Mutating a nanobody against a RelE/ParE family toxin

Target, a toxin from a bacterial type II toxin-antitoxin system: MSLRLRITRRAAAQIETAAAWWMQHRPLAPHAFTDDLEAAFDLLLRQPGAGTPIANVPLVGVRRLNLGRIRYYLYYRAQQKELVVLALWHTSRRGLPPL

Starting nanobody: QVQLQESGGGLVQPGGSLRLSCAASGFTSDDISRYWVRQAPEKGLEWVSTIMFQIGHPYYKDSVKGRFTVSRDNAKNTLYLQMNSLKPEDAAQYYCAKKRGGFLGGLGLKEKNLYRGQGTQVTVSS

Backbone model:
């Protein structure tokens, strides 16, 4: 059984904002953002435990994966048959995204 | 796996327009994204655009931004590439592509991690 990818409305908006920023400020690597993000989704669908557990948040089972080349954290949780993407957050920002 | 069929190519003068289609069949519920890539003679694959289905916002190579538009018809399971203001440098075989599942897919558009159709030829000449 494989997990099904679901992206919350909040996470989708964050991804759109990050992609727009990337295209404007990283023109020499125009596809790196989407390539790395898709690779992360593929990894987590196979290995949902790959990220680091996040404590002290209201949701249970939240983890994050460091997307180092593009400098984002991807926040997610696996529940039942879904991998739920909760947030995309630039690594330079302080604190946690809204979850 | 998804089977992809490109169509809509042809001969056009500089400044002209073409609309490419990509019909998909053999789908899965795990479809994440789709790519338009192109290949000119004796060159490698060049990324043109990406759409992530759950996000809906397409991303474009800088040189085609403002001239090319991706759209989708969910009822027909068909992706479109509207190409306006075509230039000679846009001439190429155009492919609709999907990345294979794989942890190390990386940046390689010609590597074993792409599925694509037979392509459709776009020729731009005066």
């Amino acid at each position: 059984m494989s997990l099904r990818l679901r992206i919350t409305r909040r996470a989708a908006a964050q991804i759109e904002t990050a992609a727009a920023w990337w295209m404007q400020h990283r023109p020499l690597a125009p596809h790196a953002f989407t390539d790395d993000l898709e690779a992360a989704f593929d990894l987590l669908l196979r290995q949902p435990g790959a990220g680091t557990p996040i404590a002290n948040v209201p949701l249970v089972g939240v983890r994050r994966l460091n997307l180092g080349r593009i400098r984002y954290y991807l926040y997610y949780r696996a529940q039942q048959k879904e991998l739920v993407v909760l947030a995309l957050w630039h690594t330079s920002r302080r604190g946690l995204p809204p979850l | 796996q998804v089977q992809l069929q490109e169509s809509g190519g042809g001969l056009v003068q500089p400044g002209g327009s073409l609309r490419l289609s990509c019909a998909a069949s053999g789908f899965t519920s795990d479809d994440i994204s789709r790519y338009w890539v192109r290949q000119a003679p004796e060159k490698g694959l060049e990324w043109v655009s990406t759409i992530m289905f759950q996000i809906g916002h397409p991303y474009y190579k800088d040189s085609v931004k403002g001239r090319f538009t991706v759209s989708r018809d969910n009822a027909k399971n068909t992706l479109y590439l509207q190409m306006n203001s075509l230039k000679p440098e846009d001439a190429a075989q155009y492919y609709c592509a999907k990345k294979r599942g794989g942890f190390l897919g990386g940046l390689g558009l010609k590597e074993k991690n792409l599925y694509r159709g037979q392509g459709t030829q776009v020729t731009v000449s005066s």

The site is mostly helical. It combines acidic target residues (Asp35, Glu38, Asp42), a hydrophobic surface (Ile15, Ala19, Met23, Leu37, Phe41) and a strand with accessible backbone at Leu5 and Ile7. Numbering runs sequentially along each chain, with no antibody scheme, and every mutation is in the nanobody. All structures and effects on binding described here are computed, not measured.

1. Gln54 in CDR2 hydrogen bonds to the backbone of target Leu5 and Ile7 and lies against Ile7. What happens on mutating Gln54 to Phe? Prediction: The mutation is expected to hurt relative to the starting design, and the variant has no reliable binding position. A phenyl ring cannot replace the amide's hydrogen bonds, which probably costs the loop its hold on the strand.

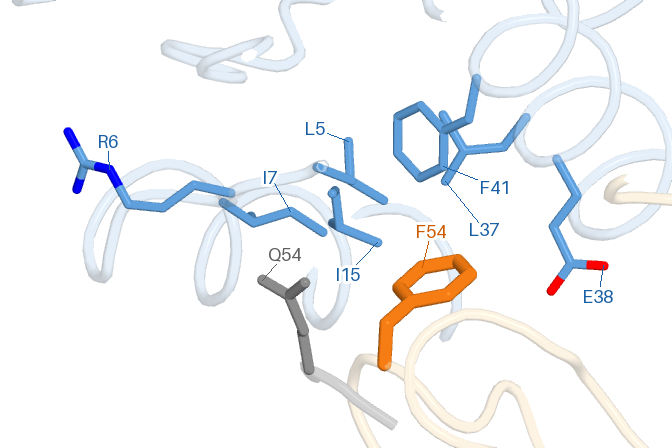
Gln54 to Phe, with the old side chain gray, the new one orange and target residues, including Leu5, Ile7 and Phe41, blue. Only one of the repeated predictions is pictured each time, with dashes for its possible hydrogen bonds; the description keeps to bonds found in a majority of the models.

2. Met52 in CDR2 rests against target Leu37 and Phe41. How does Met52 to Leu fare? Prediction: Predicted binding is essentially unchanged, and the mutation is not kept. Leu52 contacts target Thr34 instead, and nanobody Gln54 loses its hydrogen bond to target Ile7. The position seems to tolerate another hydrophobic side chain of similar size.

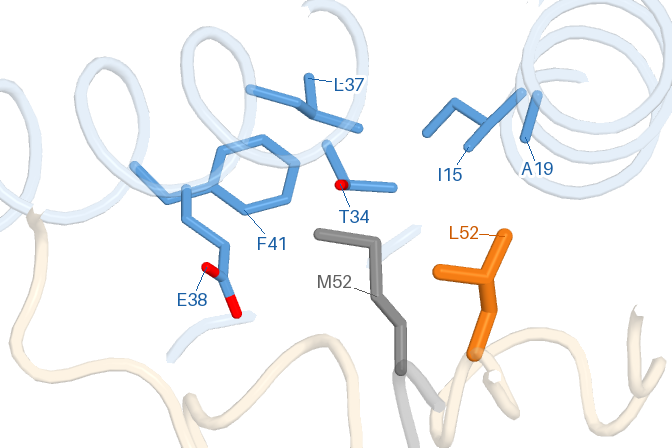
Met52 to Leu, shown with target Thr34, Leu37 and Phe41.

3. Gly102 in CDR3 only grazes target Asp42 and Arg46. What does Gly102 to Ile do? Prediction: It is predicted to be harmless but brings no clear gain, so glycine stays. Ile102 makes fuller contact with both residues, while nanobody Gln54 loses its bond to target Ile7. Placing a hydrocarbon against charged side chains probably earns little.

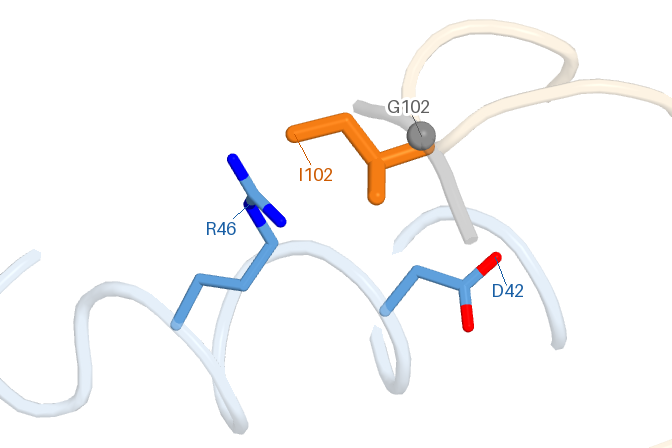
Gly102 to Ile, shown with target Asp42 and Arg46.

4. Tyr59 in CDR2 lies across target Ala19, Met23 and Thr34. What follows from Tyr59 to Val? Prediction: The change is predicted to weaken binding, and the complex can no longer be modelled with confidence. Valine is hydrophobic, but likely too short to cover the surface that the ring spans.

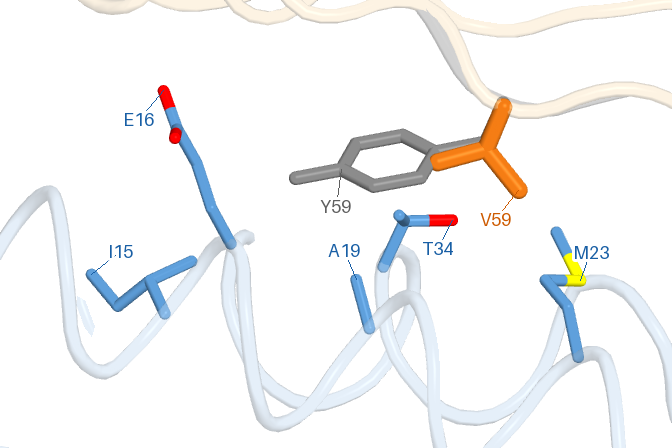
Tyr59 to Val, overlaid on the earlier pose with target Ala19, Met23 and Thr34.

5. Ser33 in CDR1 hydrogen bonds to target Glu38. What is the effect of Ser33 to Tyr? Prediction: This mutation is predicted to be harmful, leaving the nanobody's placement uncertain. Tyrosine retains a hydroxyl, but its rigid ring may be hard to fit so close to the target helix.

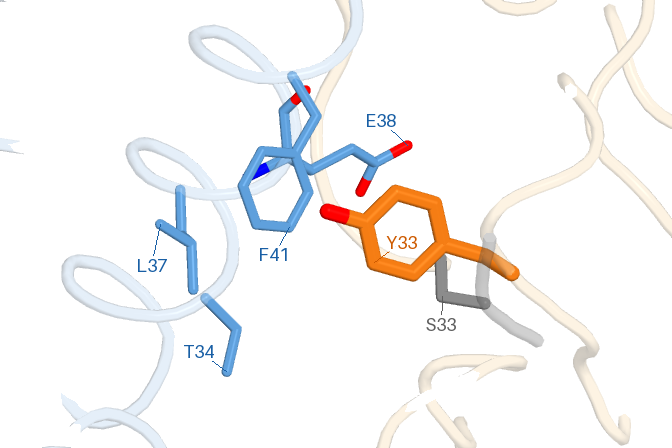
Ser33 to Tyr, shown with target Thr34, Leu37, Glu38 and Phe41.

6. Asp30 in CDR1 makes only glancing contact with target Leu3 and Arg4. Does Asp30 to Leu make a difference? Prediction: It is expected to reduce affinity, and no dependable pose emerges. Such faint original contacts do not readily explain the loss, although aspartate may support the loop's shape or be attracted to target Arg4.

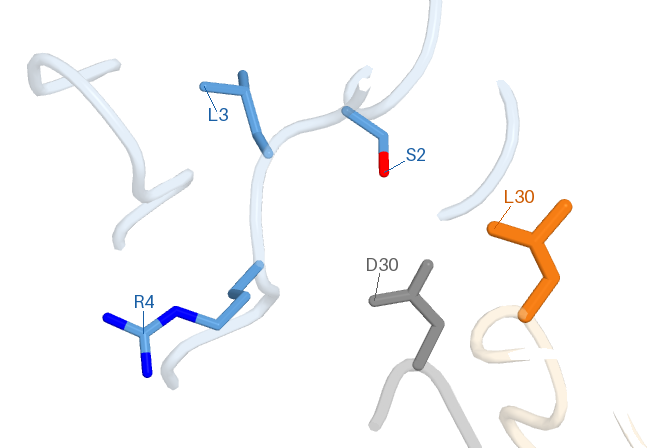
Asp30 to Leu, shown with target Ser2, Leu3 and Arg4.

7. Tyr35 in CDR1 forms a hydrogen bond with target Glu38. How does Tyr35 to Glu compare? Prediction: Predicted binding is reduced, with no well-defined complex. The likely cause is that a hydrogen bond donor gives way to a negative charge near target Asp35 and Glu38.

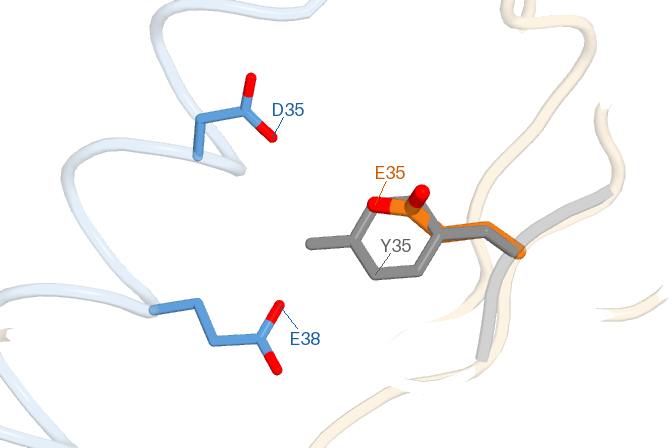
Tyr35 to Glu, overlaid on the earlier pose with target Asp35 and Glu38.

8. Ile32 in CDR1 sits against target Glu38 and Phe41. What comes of Ile32 to Thr? Prediction: The mutation is expected to hurt, and the variant cannot be placed reliably. Threonine is branched like isoleucine but smaller and more polar, so it probably suits the Phe41 ring less well.

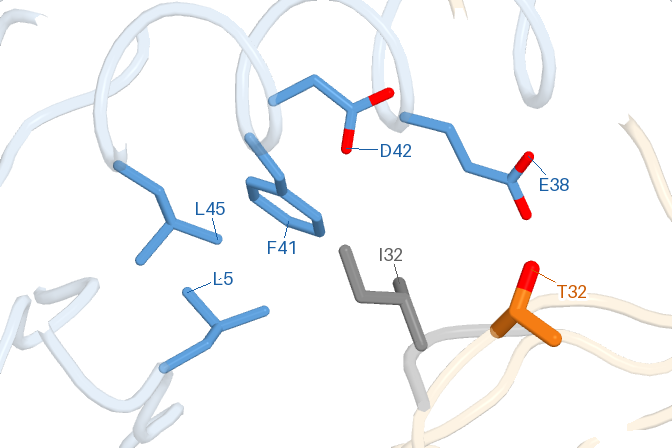
Ile32 to Thr, shown with target Glu38, Phe41 and Asp42.

9. The starting design is still the best design so far, with Ser33 bonded to target Glu38. What does Ser33 to Gly do? Prediction: It is predicted to weaken binding, and the bound arrangement becomes uncertain. Losing the hydroxyl is a plausible cause, and glycine may also loosen the loop.

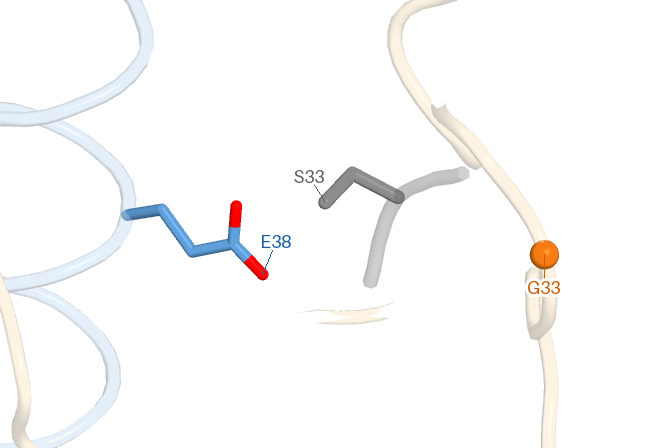
Ser33 to Gly, overlaid on the earlier pose with target Glu38.

10. What if the same serine, with its hydrogen bond to target Glu38, undergoes the mutation Ser33 to Lys? Prediction: Predicted binding is greatly improved, and this variant becomes the best design so far. Lys33 forms salt bridges with target Asp35 and Glu38, lies along Thr34 and Glu38, and hydrogen bonds to the side chain and backbone of Thr34. Nanobody Lys98 gains a salt bridge to Glu38, Lys99 settles against Asp35, and Ile55 reaches Ile7. Nanobody Tyr35 loses its bond to Glu38, and His57 its contact with Glu16. A long, flexible, positive side chain can apparently engage both acids in a way that serine, tyrosine and glycine cannot.

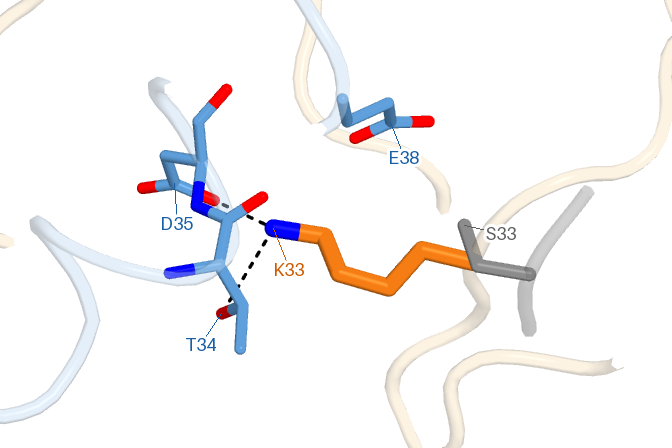
Ser33 to Lys, shown with target Thr34, Asp35 and Glu38.

11. With Lys33 carried forward, Gln54 hydrogen bonds to the backbone of target Leu5 and touches Ile7. What is the result of Gln54 to Arg? Prediction: The mutation is predicted to be very harmful and is dropped. Arg54 makes a salt bridge with target Asp42, contacts Leu5, Glu38, Phe41 and Leu45, and bonds to Glu38 through its own backbone. However, the nanobody shifts, the Leu5 hydrogen bond disappears, and its Ile32 leaves target Glu38 and Phe41 while its Trp47 leaves His31. The new salt bridge apparently cannot pay for this rearrangement.

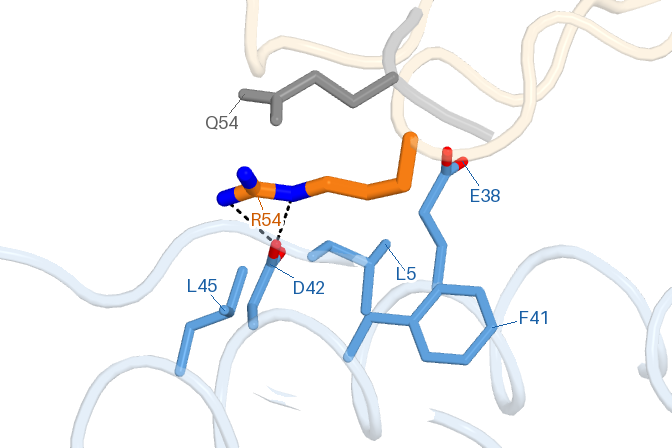
Gln54 to Arg, with the old nanobody overlaid on the new pose beside target Leu5, Glu38, Phe41, Asp42 and Leu45.

12. Lys112 in CDR3 has no persistent contact with the target. How does Lys112 to Ser fare? Prediction: It is expected to enhance affinity greatly, and it joins Lys33 in the best design so far. Ser112 has no persistent contact either. Nanobody Ile55 gains contact with target Ala12, while Lys33 loses its bond to the Thr34 backbone and Tyr59 loses touch with Met23. These changes do not explain so large a gain, though an indirect effect on CDR3 shape is possible.

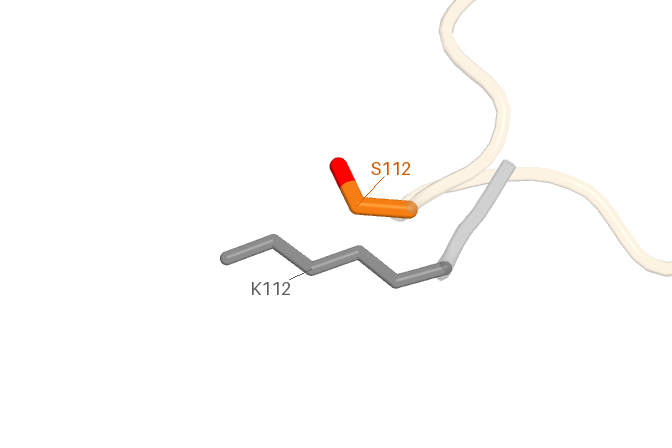
Lys112 to Ser, with no target residue near enough to be drawn.

13. In this design, Asp30 hydrogen bonds to the backbone of target Leu5. What follows from Asp30 to Gly? Prediction: Predicted binding is sharply reduced. Gly30 only brushes the target, and nanobody Ser29 takes over the bond to Leu5. Nanobody Asp31 comes near the like-charged target Glu38, Lys33 loses its salt bridge to that residue, and Met52 loses contact with target Phe41. Since leucine also fares poorly here, aspartate probably helps hold CDR1 in position.

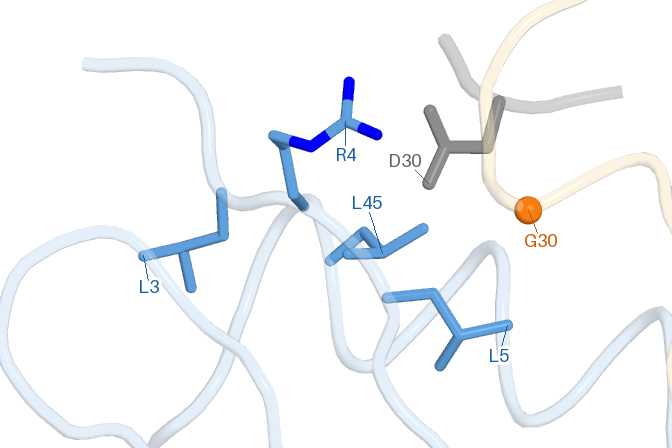
Asp30 to Gly, shown with target Leu3, Arg4, Leu5 and Leu45.

14. Gln54 now lies against target Leu5 and Ile7 and still bonds to the Leu5 backbone. What does Gln54 to Arg do with Ser112 present? Prediction: It is again predicted to weaken binding greatly, this time without a trustworthy pose. Taken with the phenylalanine variant, this suggests that the strand favors glutamine's size and neutral amide.

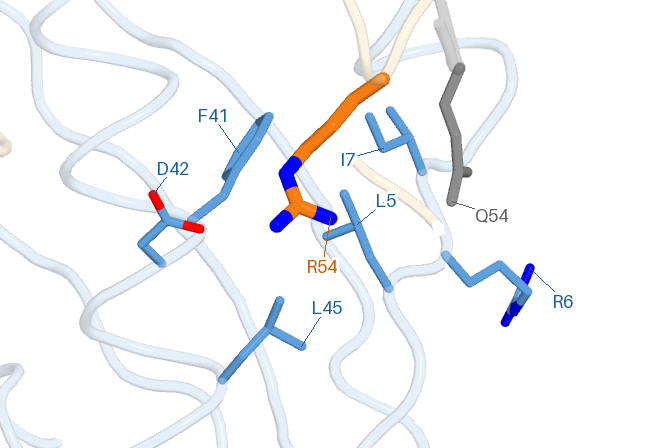
Gln54 to Arg, overlaid on the earlier pose with target Leu5, Ile7, Phe41 and Asp42.

15. Lys33 forms salt bridges with target Asp35 and Glu38 and runs alongside Thr34. What is the effect of Lys33 to Ala? Prediction: The change is expected to hurt badly. Ala33 retains only a contact with Glu38, and the nanobody moves. Its Tyr35 switches from target Asp35 to Glu38, and its Asp30 loses the bond to Leu5. This supports the inference that position 33 benefits from reach and positive charge.

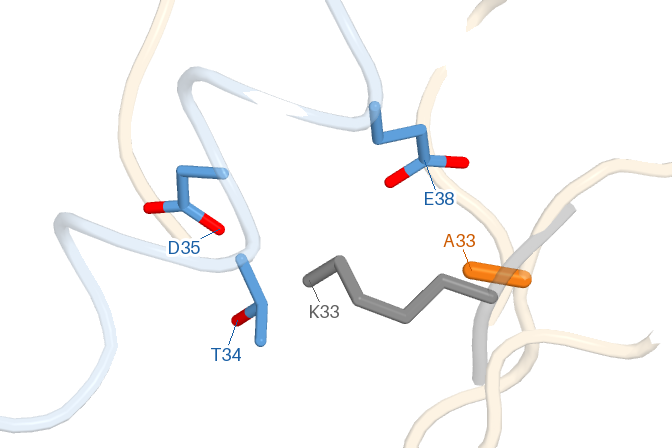
Lys33 to Ala, shown with target Thr34, Asp35 and Glu38.

16. Leu107 in CDR3 rests on target Ala29. How does Leu107 to Arg compare with the best design so far? Prediction: It is expected to reduce affinity. Arg107 merely skims target Arg69, and the backbone of nanobody Gly105 loses its hydrogen bond to that residue. A small hydrophobic contact is probably being traded for an unfavorable meeting of positive charges.

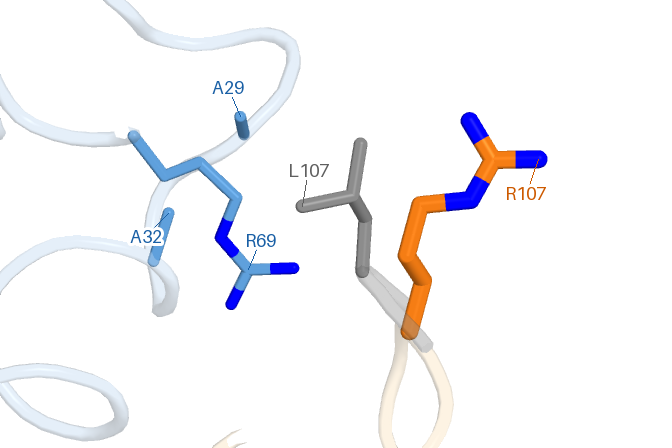
Leu107 to Arg, shown with target Ala29, Ala32 and Arg69.

17. Lys99 in CDR3 lies against target Asp35 and forms a salt bridge with it. What comes of Lys99 to Asp? Prediction: The mutation is predicted to be very harmful, and no convincing complex is found. Reversing the charge likely turns attraction into repulsion beside target Asp35 and Glu38.

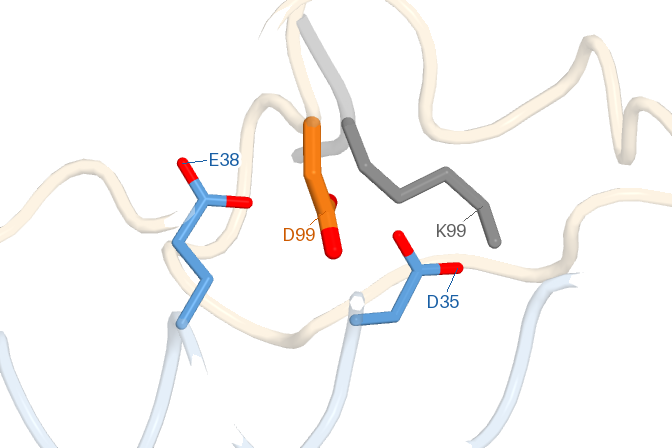
Lys99 to Asp, overlaid on the earlier pose with target Asp35 and Glu38.

The best design overall carries Ser33 to Lys and Lys112 to Ser. Its predicted binding is far better than that of the starting nanobody, and its interface is modelled with confidence.

Final nanobody: QVQLQESGGGLVQPGGSLRLSCAASGFTSDDIKRYWVRQAPEKGLEWVSTIMFQIGHPYYKDSVKGRFTVSRDNAKNTLYLQMNSLKPEDAAQYYCAKKRGGFLGGLGLKESNLYRGQGTQVTVSS

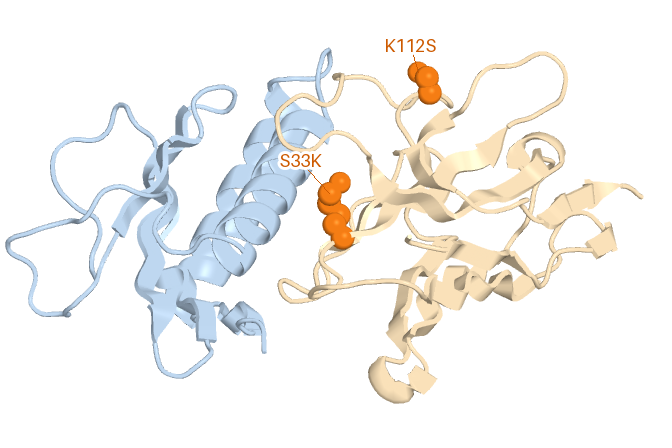
The whole final complex, with the target pale blue, the nanobody pale orange and the mutated side chains, Lys33 and Ser112, as orange spheres.

Against this target, the predictions favor positive side chains facing Asp35 and Glu38. Nanobody Lys33 bridges both acids, Lys98 pairs with Glu38, and Lys99 and Tyr35 engage Asp35. At the target strand, they favor polar side chains that bond to the Leu5 backbone, as nanobody Asp30 and Gln54 do.

Around these anchors, the predictions favor sizeable hydrophobic side chains: Ile32 against target Phe41, Tyr59 against Ala19, Leu107 against Ala29, and methionine or leucine at position 52. Nanobody Trp47, Ile55 and Phe103 also line the interface, although no variant tests them. Serine is preferred to lysine at position 112, for reasons the contacts leave open.

The predictions argue against acids at nanobody positions 35 and 99, tiny or aromatic residues at 33, smaller side chains at 32 and 59, leucine or glycine at 30, and phenylalanine at 54. Positive charge needs careful placement, since arginine at either 54 or 107 is expected to hurt.